# Reading a nanobody's interface with a response regulator

An arginine on a target helix, hydrogen-bonded to the backbone of a nanobody's CDR3 loop, is the landmark of this site. The target is a DNA-binding NarL/FixJ family response regulator from an unclassified Sphingobacterium. Every structure and every shift in binding described here is computed, and none has been checked by experiment.

Target sequence: MKSSIFIDGQIGIRIVDDSAIYRRLLSLLIEKDDRFLLLGVFNSGYDLISNMKDTCFSPSVCLLDILMPKYNGVETSRLLQINYPNIISYGLSTLHDGLMVQQMYQNGVKQVFQKGNYQLAYFLDVIYDDCSKIMD

Starting nanobody: EVQLVESGGGLVQAGGSLRLSCAASGFTGRILGAYWYRQAPGKEREWVAAINSKDRTKYADSVKGRFTISRDNSKNTVYLQMNSLKPEDTAVYYCNVQILTDDYVMKSYWGQGTQVTVSS

Predicted complex (target, then binder):
């Protein structure tokens, strides 16, 4: 039985991105993929953290946009690492390498994906494979 | 502007059944998911049941097999069917509804609560 990251055989995902276009694209991709369950969509790290005050009954995945005007991805990942260690975080960046990407890794982010329209479905495959390995 | 109205509570004898409703209005977008919580006097609020965007459900161990969460998106209403009620189920029951707006931002709203009292 897979117990640590799966909810009835599905991986729960929360999205934080300040772009309505990316929130929509990611949400639609996640909703059509039976491996995943969309748990939330937020336009700021602050709203994500506020939503997580209730108990997370199983671990979940967060996709964090790095460049956001309020709580950016670095600040958000730090708070998640401290307050919600059962959350597995991934970054979304228009930058491939940089200081913010390194800071995300220091905060326990598992991988930072580079944004691209045709790469979004690939991110879900990587996340699924990673979560399946954790269950092994 | 968003309003959640819980109803269906009341007094029932142990072993009985109640159906709680949580009707949502005053919003655009769609219901992404919902939760039921309860709070007994002098105790902390506890999670009871959840339903997600794909109609998958999850329950606290104390209510598994007795309670069923469901929803009707055409009425923007979430339900909790409570069977085989026990005195330990006595509490104020709250719904929490997660609404996904047209610009894809999720917001959560709480109802005012409805009392359920189970007499022995």
């Amino acid at each position: 039985m897979k117990s640590s990251i799966f909810i009835d055989g599905q991986i729960g995902i929360r999205i934080v991105d300040d772009s309505a276009i990316y929130r929509r694209l990611l949400s639609l991709l996640i909703e059509k993929d039976d491996r995943f369950l969309l748990l939330g969509v937020f336009n700021s790290g602050y709203d994500l953290i506020s939503n997580m005050k209730d108990t997370c009954f199983s671990p979940s995945v967060c996709l964090l946009d790095i460049l956001m005007p309020k709580y950016n991805g670095v600040e958000t990942s730090r708070l998640l690492q401290i307050n919600y260690p059962n959350i597995i975080s991934y970054g979304l960046s228009t930058l491939h390498d940089g200081l913010m990407v390194q800071q995300m890794y220091q905060n326990g982010v598992k991988q930072v994906f580079q944004k691209g329209n045709y790469q979004l479905a690939y991110f879900l495959d990587v996340i699924y494979d990673d979560c399946s390995k954790i269950m092994d | 502007e968003v309003q959640l109205v819980e109803s269906g509570g009341g007094l029932v004898q142990a072993g009985g059944s109640l159906r709680l409703s949580c009707a949502a209005s005053g919003f655009t977008g769609r219901i992404l998911g919902a939760y039921w919580y309860r709070q007994a006097p002098g105790k902390e609020r506890e999670w009871v049941a959840a339903i997600n965007s794909k109609d998958r459900t999850k329950y606290a161990d104390s209510v598994k097999g007795r309670f069923t969460i469901s929803r009707d998106n055409s009425k923007n209403t979430v339900y909790l069917q409570m069977n085989s009620l026990k005195p330990e189920d006595t509490a104020v029951y709250y719904c929490n509804v997660q609404i996904l707006t047209d610009d894809y931002v999720m917001k959560s709203y709480w109802g005012q609560g409805t009392q359920v009292t189970v007499s022995s």

Residues are numbered sequentially along each chain, not by an antibody scheme. All mutations are in the binder, and each mutant is made from and compared with the template, the best design so far.

## The binder's loops and the target helix

What does L32R/Y104R/V105A do to the starting nanobody?

Prediction: It is expected to hurt badly. In the template, binder Leu32 rests against target Leu38, binder Tyr104 against target Arg23, Arg24 and Ser27, and binder Val105 against target Arg23 and Asn43. The mutant cannot be placed reliably, so no single mutation can be blamed.

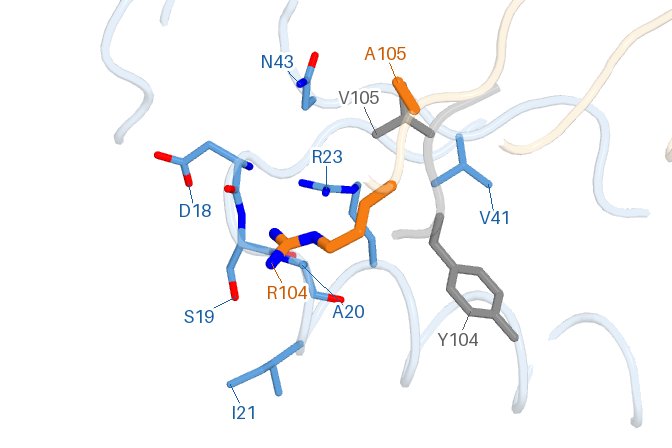
Y104R/V105A is overlaid on the template's pose near target Arg23, Val41 and Asn43, with old side chains gray, new ones orange and target residues blue. Here and below, any dashes link polar atoms that lie close in one sampled model; the text counts only contacts that most of the models share.

How does L32N/K54L/Y104L fare?

Prediction: This combination is predicted to weaken binding. Binder Asn32 trades target Leu38 for a hydrogen bond to Glu31. Binder Leu54 cannot keep the lysine's hydrogen bonds or its salt bridge with target Asp34, and binder Leu104 covers less of the helix. The whole pose also moves, which obscures the cause.

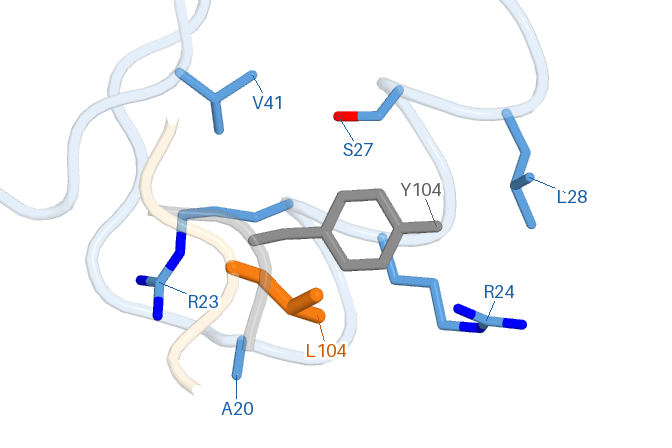
Y104L is shown with target Arg23, Arg24 and Ser27.

What follows from L32A/K58E/Y104W?

Prediction: The set is predicted to diminish binding. Binder Trp104 keeps the tyrosine's contacts and adds target Leu28, but binder Ala32 no longer reaches target Leu38, and binder Glu58 brings negative charge near target Asp8. Lost packing and repulsion may outweigh anything the larger ring offers.

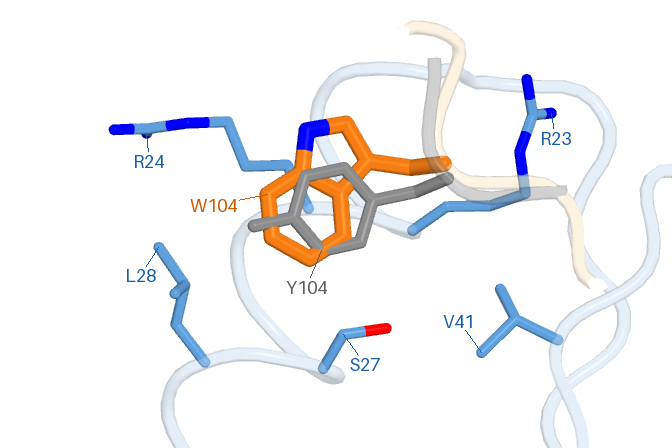
Y104W appears beside target Arg23, Arg24, Ser27 and Leu28.

What is the effect of Y104S alone?

Prediction: It is predicted to weaken binding sharply. Binder Ser104 retains the backbone hydrogen bond to target Arg23 and still touches Arg23 and Arg24, but loses Ser27. A side chain this short probably covers too little of the helix. A new salt bridge from binder Asp103 to target Arg23 does not compensate.

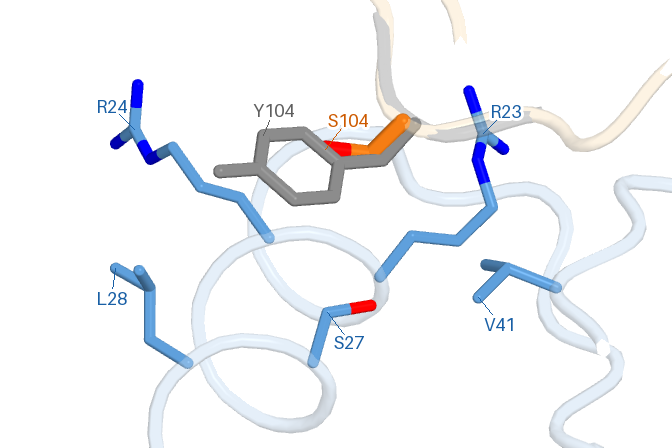
Y104S is drawn with target Arg23, Arg24 and Ser27.

How does R30E, in CDR1, compare with the template?

Prediction: The charge reversal is expected to hurt greatly. Binder Arg30 forms a salt bridge with target Glu31, whereas the replacement finds no lasting partner. Losing that pairing of opposite charges is the likely cause. The starting nanobody remains the template.

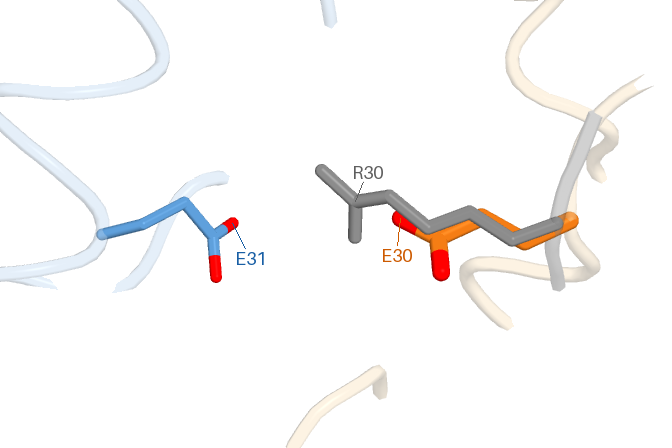
R30E is shown with target Glu31.

## Around the target's strands

What happens with G33L/R56K/Q98N?

Prediction: These mutations are predicted to strengthen binding, and all three enter the template. Binder Leu33 meets target Leu39, where glycine made no stable contact. Binder Lys56 gives up the arginine's hydrogen bond to the backbone of target Asp8 and only grazes Gln10, while binder Asn98 loses marginal contacts. The new nonpolar packing is a plausible explanation, though no mutant isolates it.

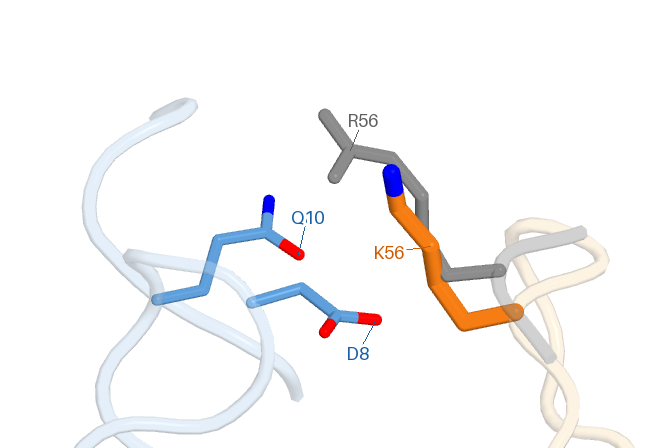
R56K appears with target Asp8 and Gln10.

How does the new template respond to Y35R/D103R/M106I?

Prediction: The trio is predicted to diminish binding severely. In the template, binder Met106 lies against target Gly40 and Phe42 and pairs backbone to backbone with Val41. Binder Asp103 bonds through its backbone to target Arg23, and binder Tyr35 brushes target Asp54 and Phe57. The mutant has no dependable pose, so repulsion from target Arg23 or disturbed strand pairing can only be guessed at.

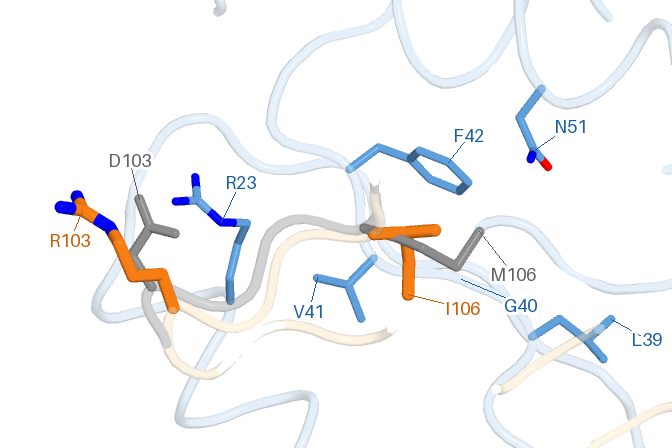
M106I/D103R is drawn with target Arg23, Gly40, Val41 and Phe42.

What does L32F do in CDR1?

Prediction: Binding is expected to stay about level. Binder Phe32 sits against target Leu38 just as leucine does, suggesting that either sizeable nonpolar side chain serves. The template keeps leucine.

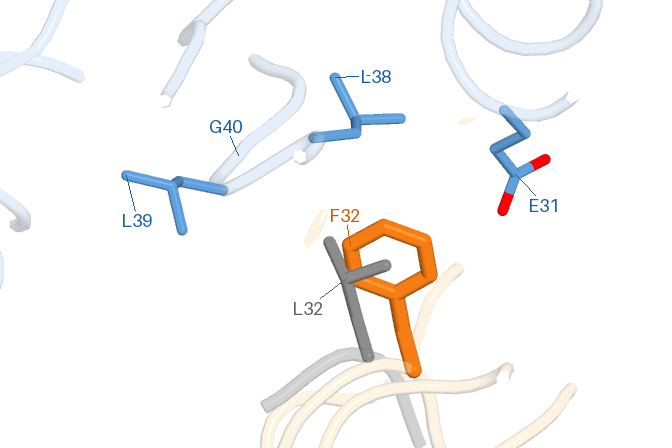
L32F is shown near target Glu31, Leu38 and Leu39.

And V105Q in CDR3?

Prediction: It is expected neither to help nor to hurt. Binder Val105 touches target Arg23 and Asn43; glutamine drops the first contact and adds a hydrogen bond to the second. The exchange appears even, and valine stays.

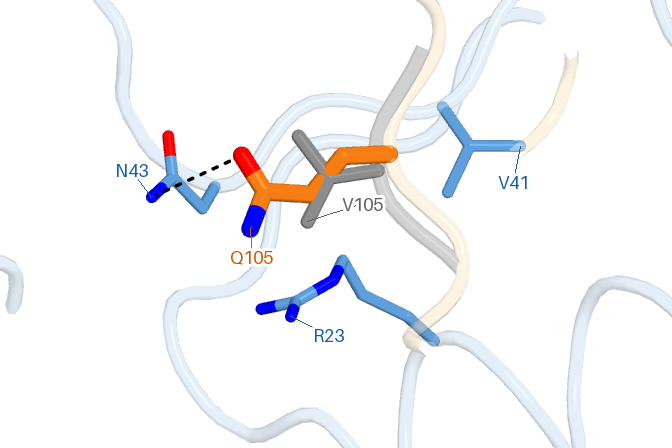
V105Q appears with target Arg23, Val41 and Asn43.

Where does L33S/Y35R/Y104D lead?

Prediction: It is predicted to weaken binding greatly, and no trustworthy complex emerges. The mutant gives up the binder leucine that meets target Leu39, the tyrosine near target Phe57 and the tyrosine lying along the helix. Lost packing is a reasonable suspicion, but the effects cannot be separated.

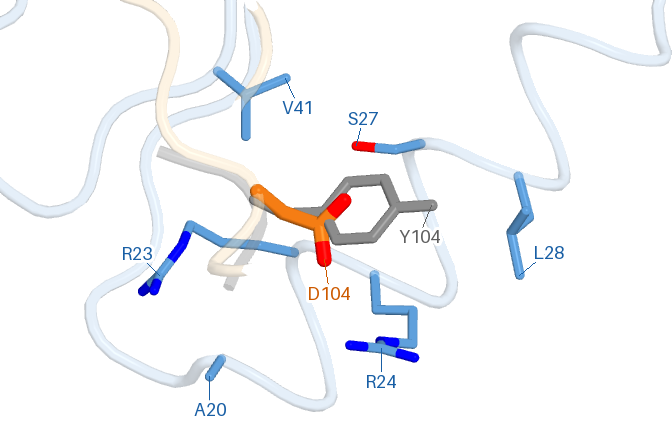
Y104D is drawn beside target Arg23, Arg24 and Ser27.

## The CDR2 and CDR3 sides of the site

What comes of N52L in CDR2?

Prediction: The mutation is predicted to boost binding and is carried forward. Binder Asn52 touches target Leu37, whereas leucine reaches target Ile7 and Leu39, and binder Lys56 now contacts target Leu37. A hydrocarbon side chain probably suits this greasy patch better than a polar amide.

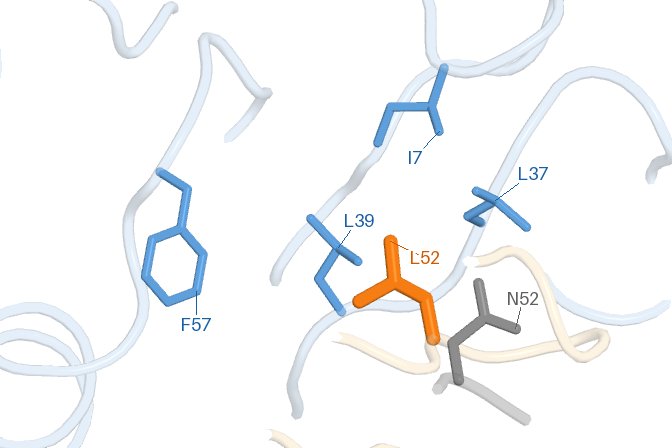
N52L is shown among target Ile7, Leu37, Leu39 and Phe57.

How does L52I compare at the same position?

Prediction: Little change in binding is expected. Binder Ile52 keeps target Leu39 and exchanges Ile7 for Leu37 and Phe57, while binder Trp47 moves from target Phe57 to Cys56. The patch seems to accept either isomer, and the template retains leucine.

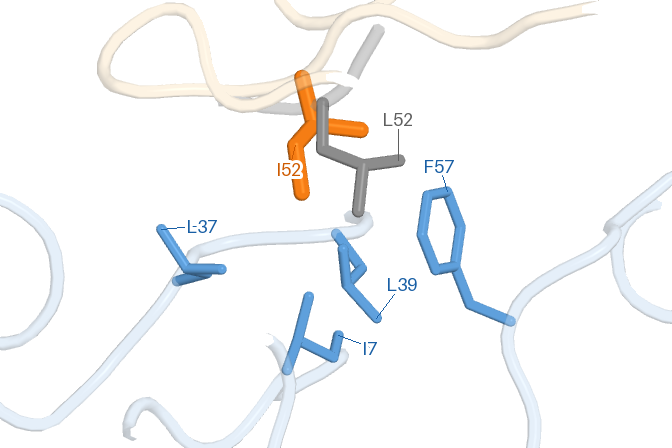
L52I appears with target Ile7, Leu37, Leu39 and Phe57.

What does Y104R do by itself?

Prediction: It is predicted to leave binding much as it is, so tyrosine stays. Binder Arg104 preserves the backbone bond to target Arg23 and lies along Arg23, Arg24 and Leu28. It also gains a hydrogen bond to target Ser27 and a salt bridge with Glu31, perhaps offset by the like charge of target Arg24. Set beside the serine result, this suggests that reach matters more here than an aromatic ring.

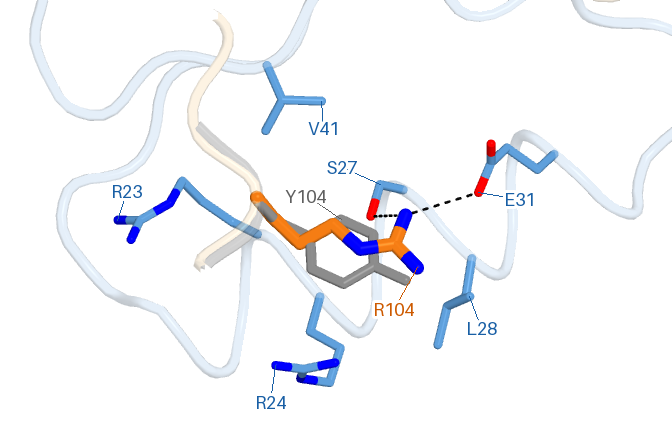
Y104R is drawn with target Arg23, Arg24, Ser27, Leu28 and Glu31.

How does K58L affect the template?

Prediction: It is expected to help, and it joins the template. Binder Lys58 rests on target Ile7; leucine holds that contact and adds target Phe57. Swapping a charged side chain for a nonpolar one likely covers this hydrophobic surface more favorably.

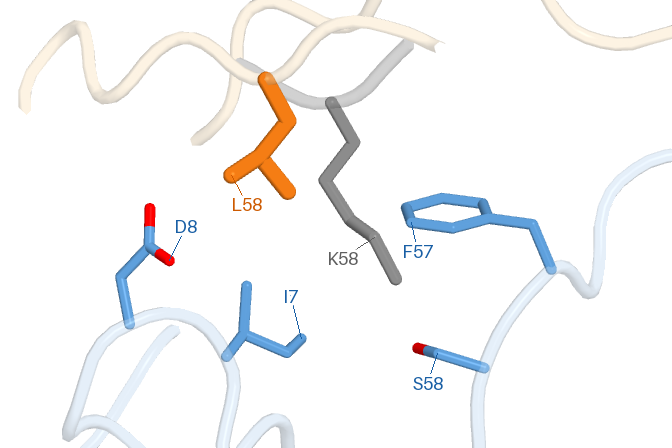
K58L is shown with target Ile7, Asp8 and Phe57.

What results from S53T?

Prediction: Binding is predicted to hold roughly steady, and serine is kept. Binder Ser53 only skims target Leu37 and Leu38, while threonine nestles against Leu38 and hydrogen-bonds to its backbone. Binder Lys54 loses its salt bridge with target Asp34, which may cancel the gain.

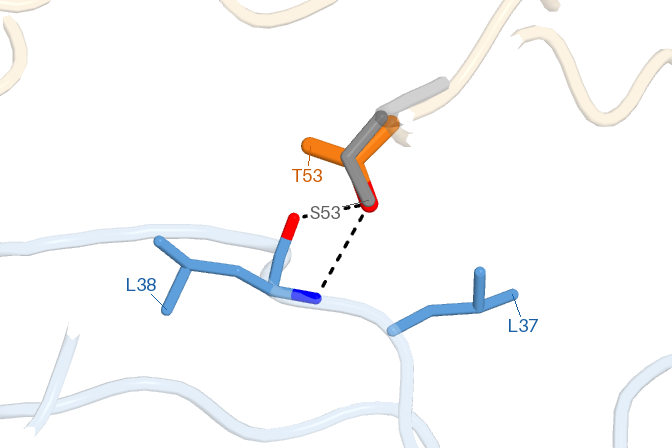
S53T appears beside target Leu37 and Leu38.

## The whole interface

The best design carries G33L/N52L/R56K/K58L/Q98N, which together are predicted to strengthen binding greatly over the start, in a confidently modelled interface.

Final nanobody: EVQLVESGGGLVQAGGSLRLSCAASGFTGRILLAYWYRQAPGKEREWVAAILSKDKTLYADSVKGRFTISRDNSKNTVYLQMNSLKPEDTAVYYCNVNILTDDYVMKSYWGQGTQVTVSS

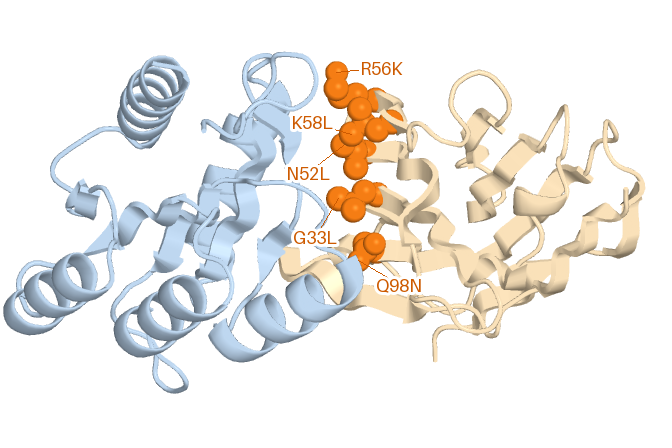
The final complex has the target in pale blue and the binder in pale orange, with side chains that differ from the start as orange spheres.

The predictions favor nonpolar coverage of target Ile7, Leu38, Leu39 and Phe57. Leucines at binder positions 52 and 58 have the clearest support, and Leu33 arrives within a favorable group. Isoleucine serves about equally at position 52, as does phenylalanine in place of binder Leu32.

Along the helix, the predictions favor binder Arg30 opposite target Glu31 and a large side chain, tyrosine or arginine, at binder position 104. Binder Met106 pairs with the target strand and binder Lys54 supplies polar contacts, though neither is tested alone. Binder position 53 tolerates threonine, and 105 tolerates glutamine.

The clearest things to avoid are an acid at binder position 30 and a very short side chain at 104. Combinations that put small or charged residues in place of the binder's nonpolar contacts are also expected to hurt.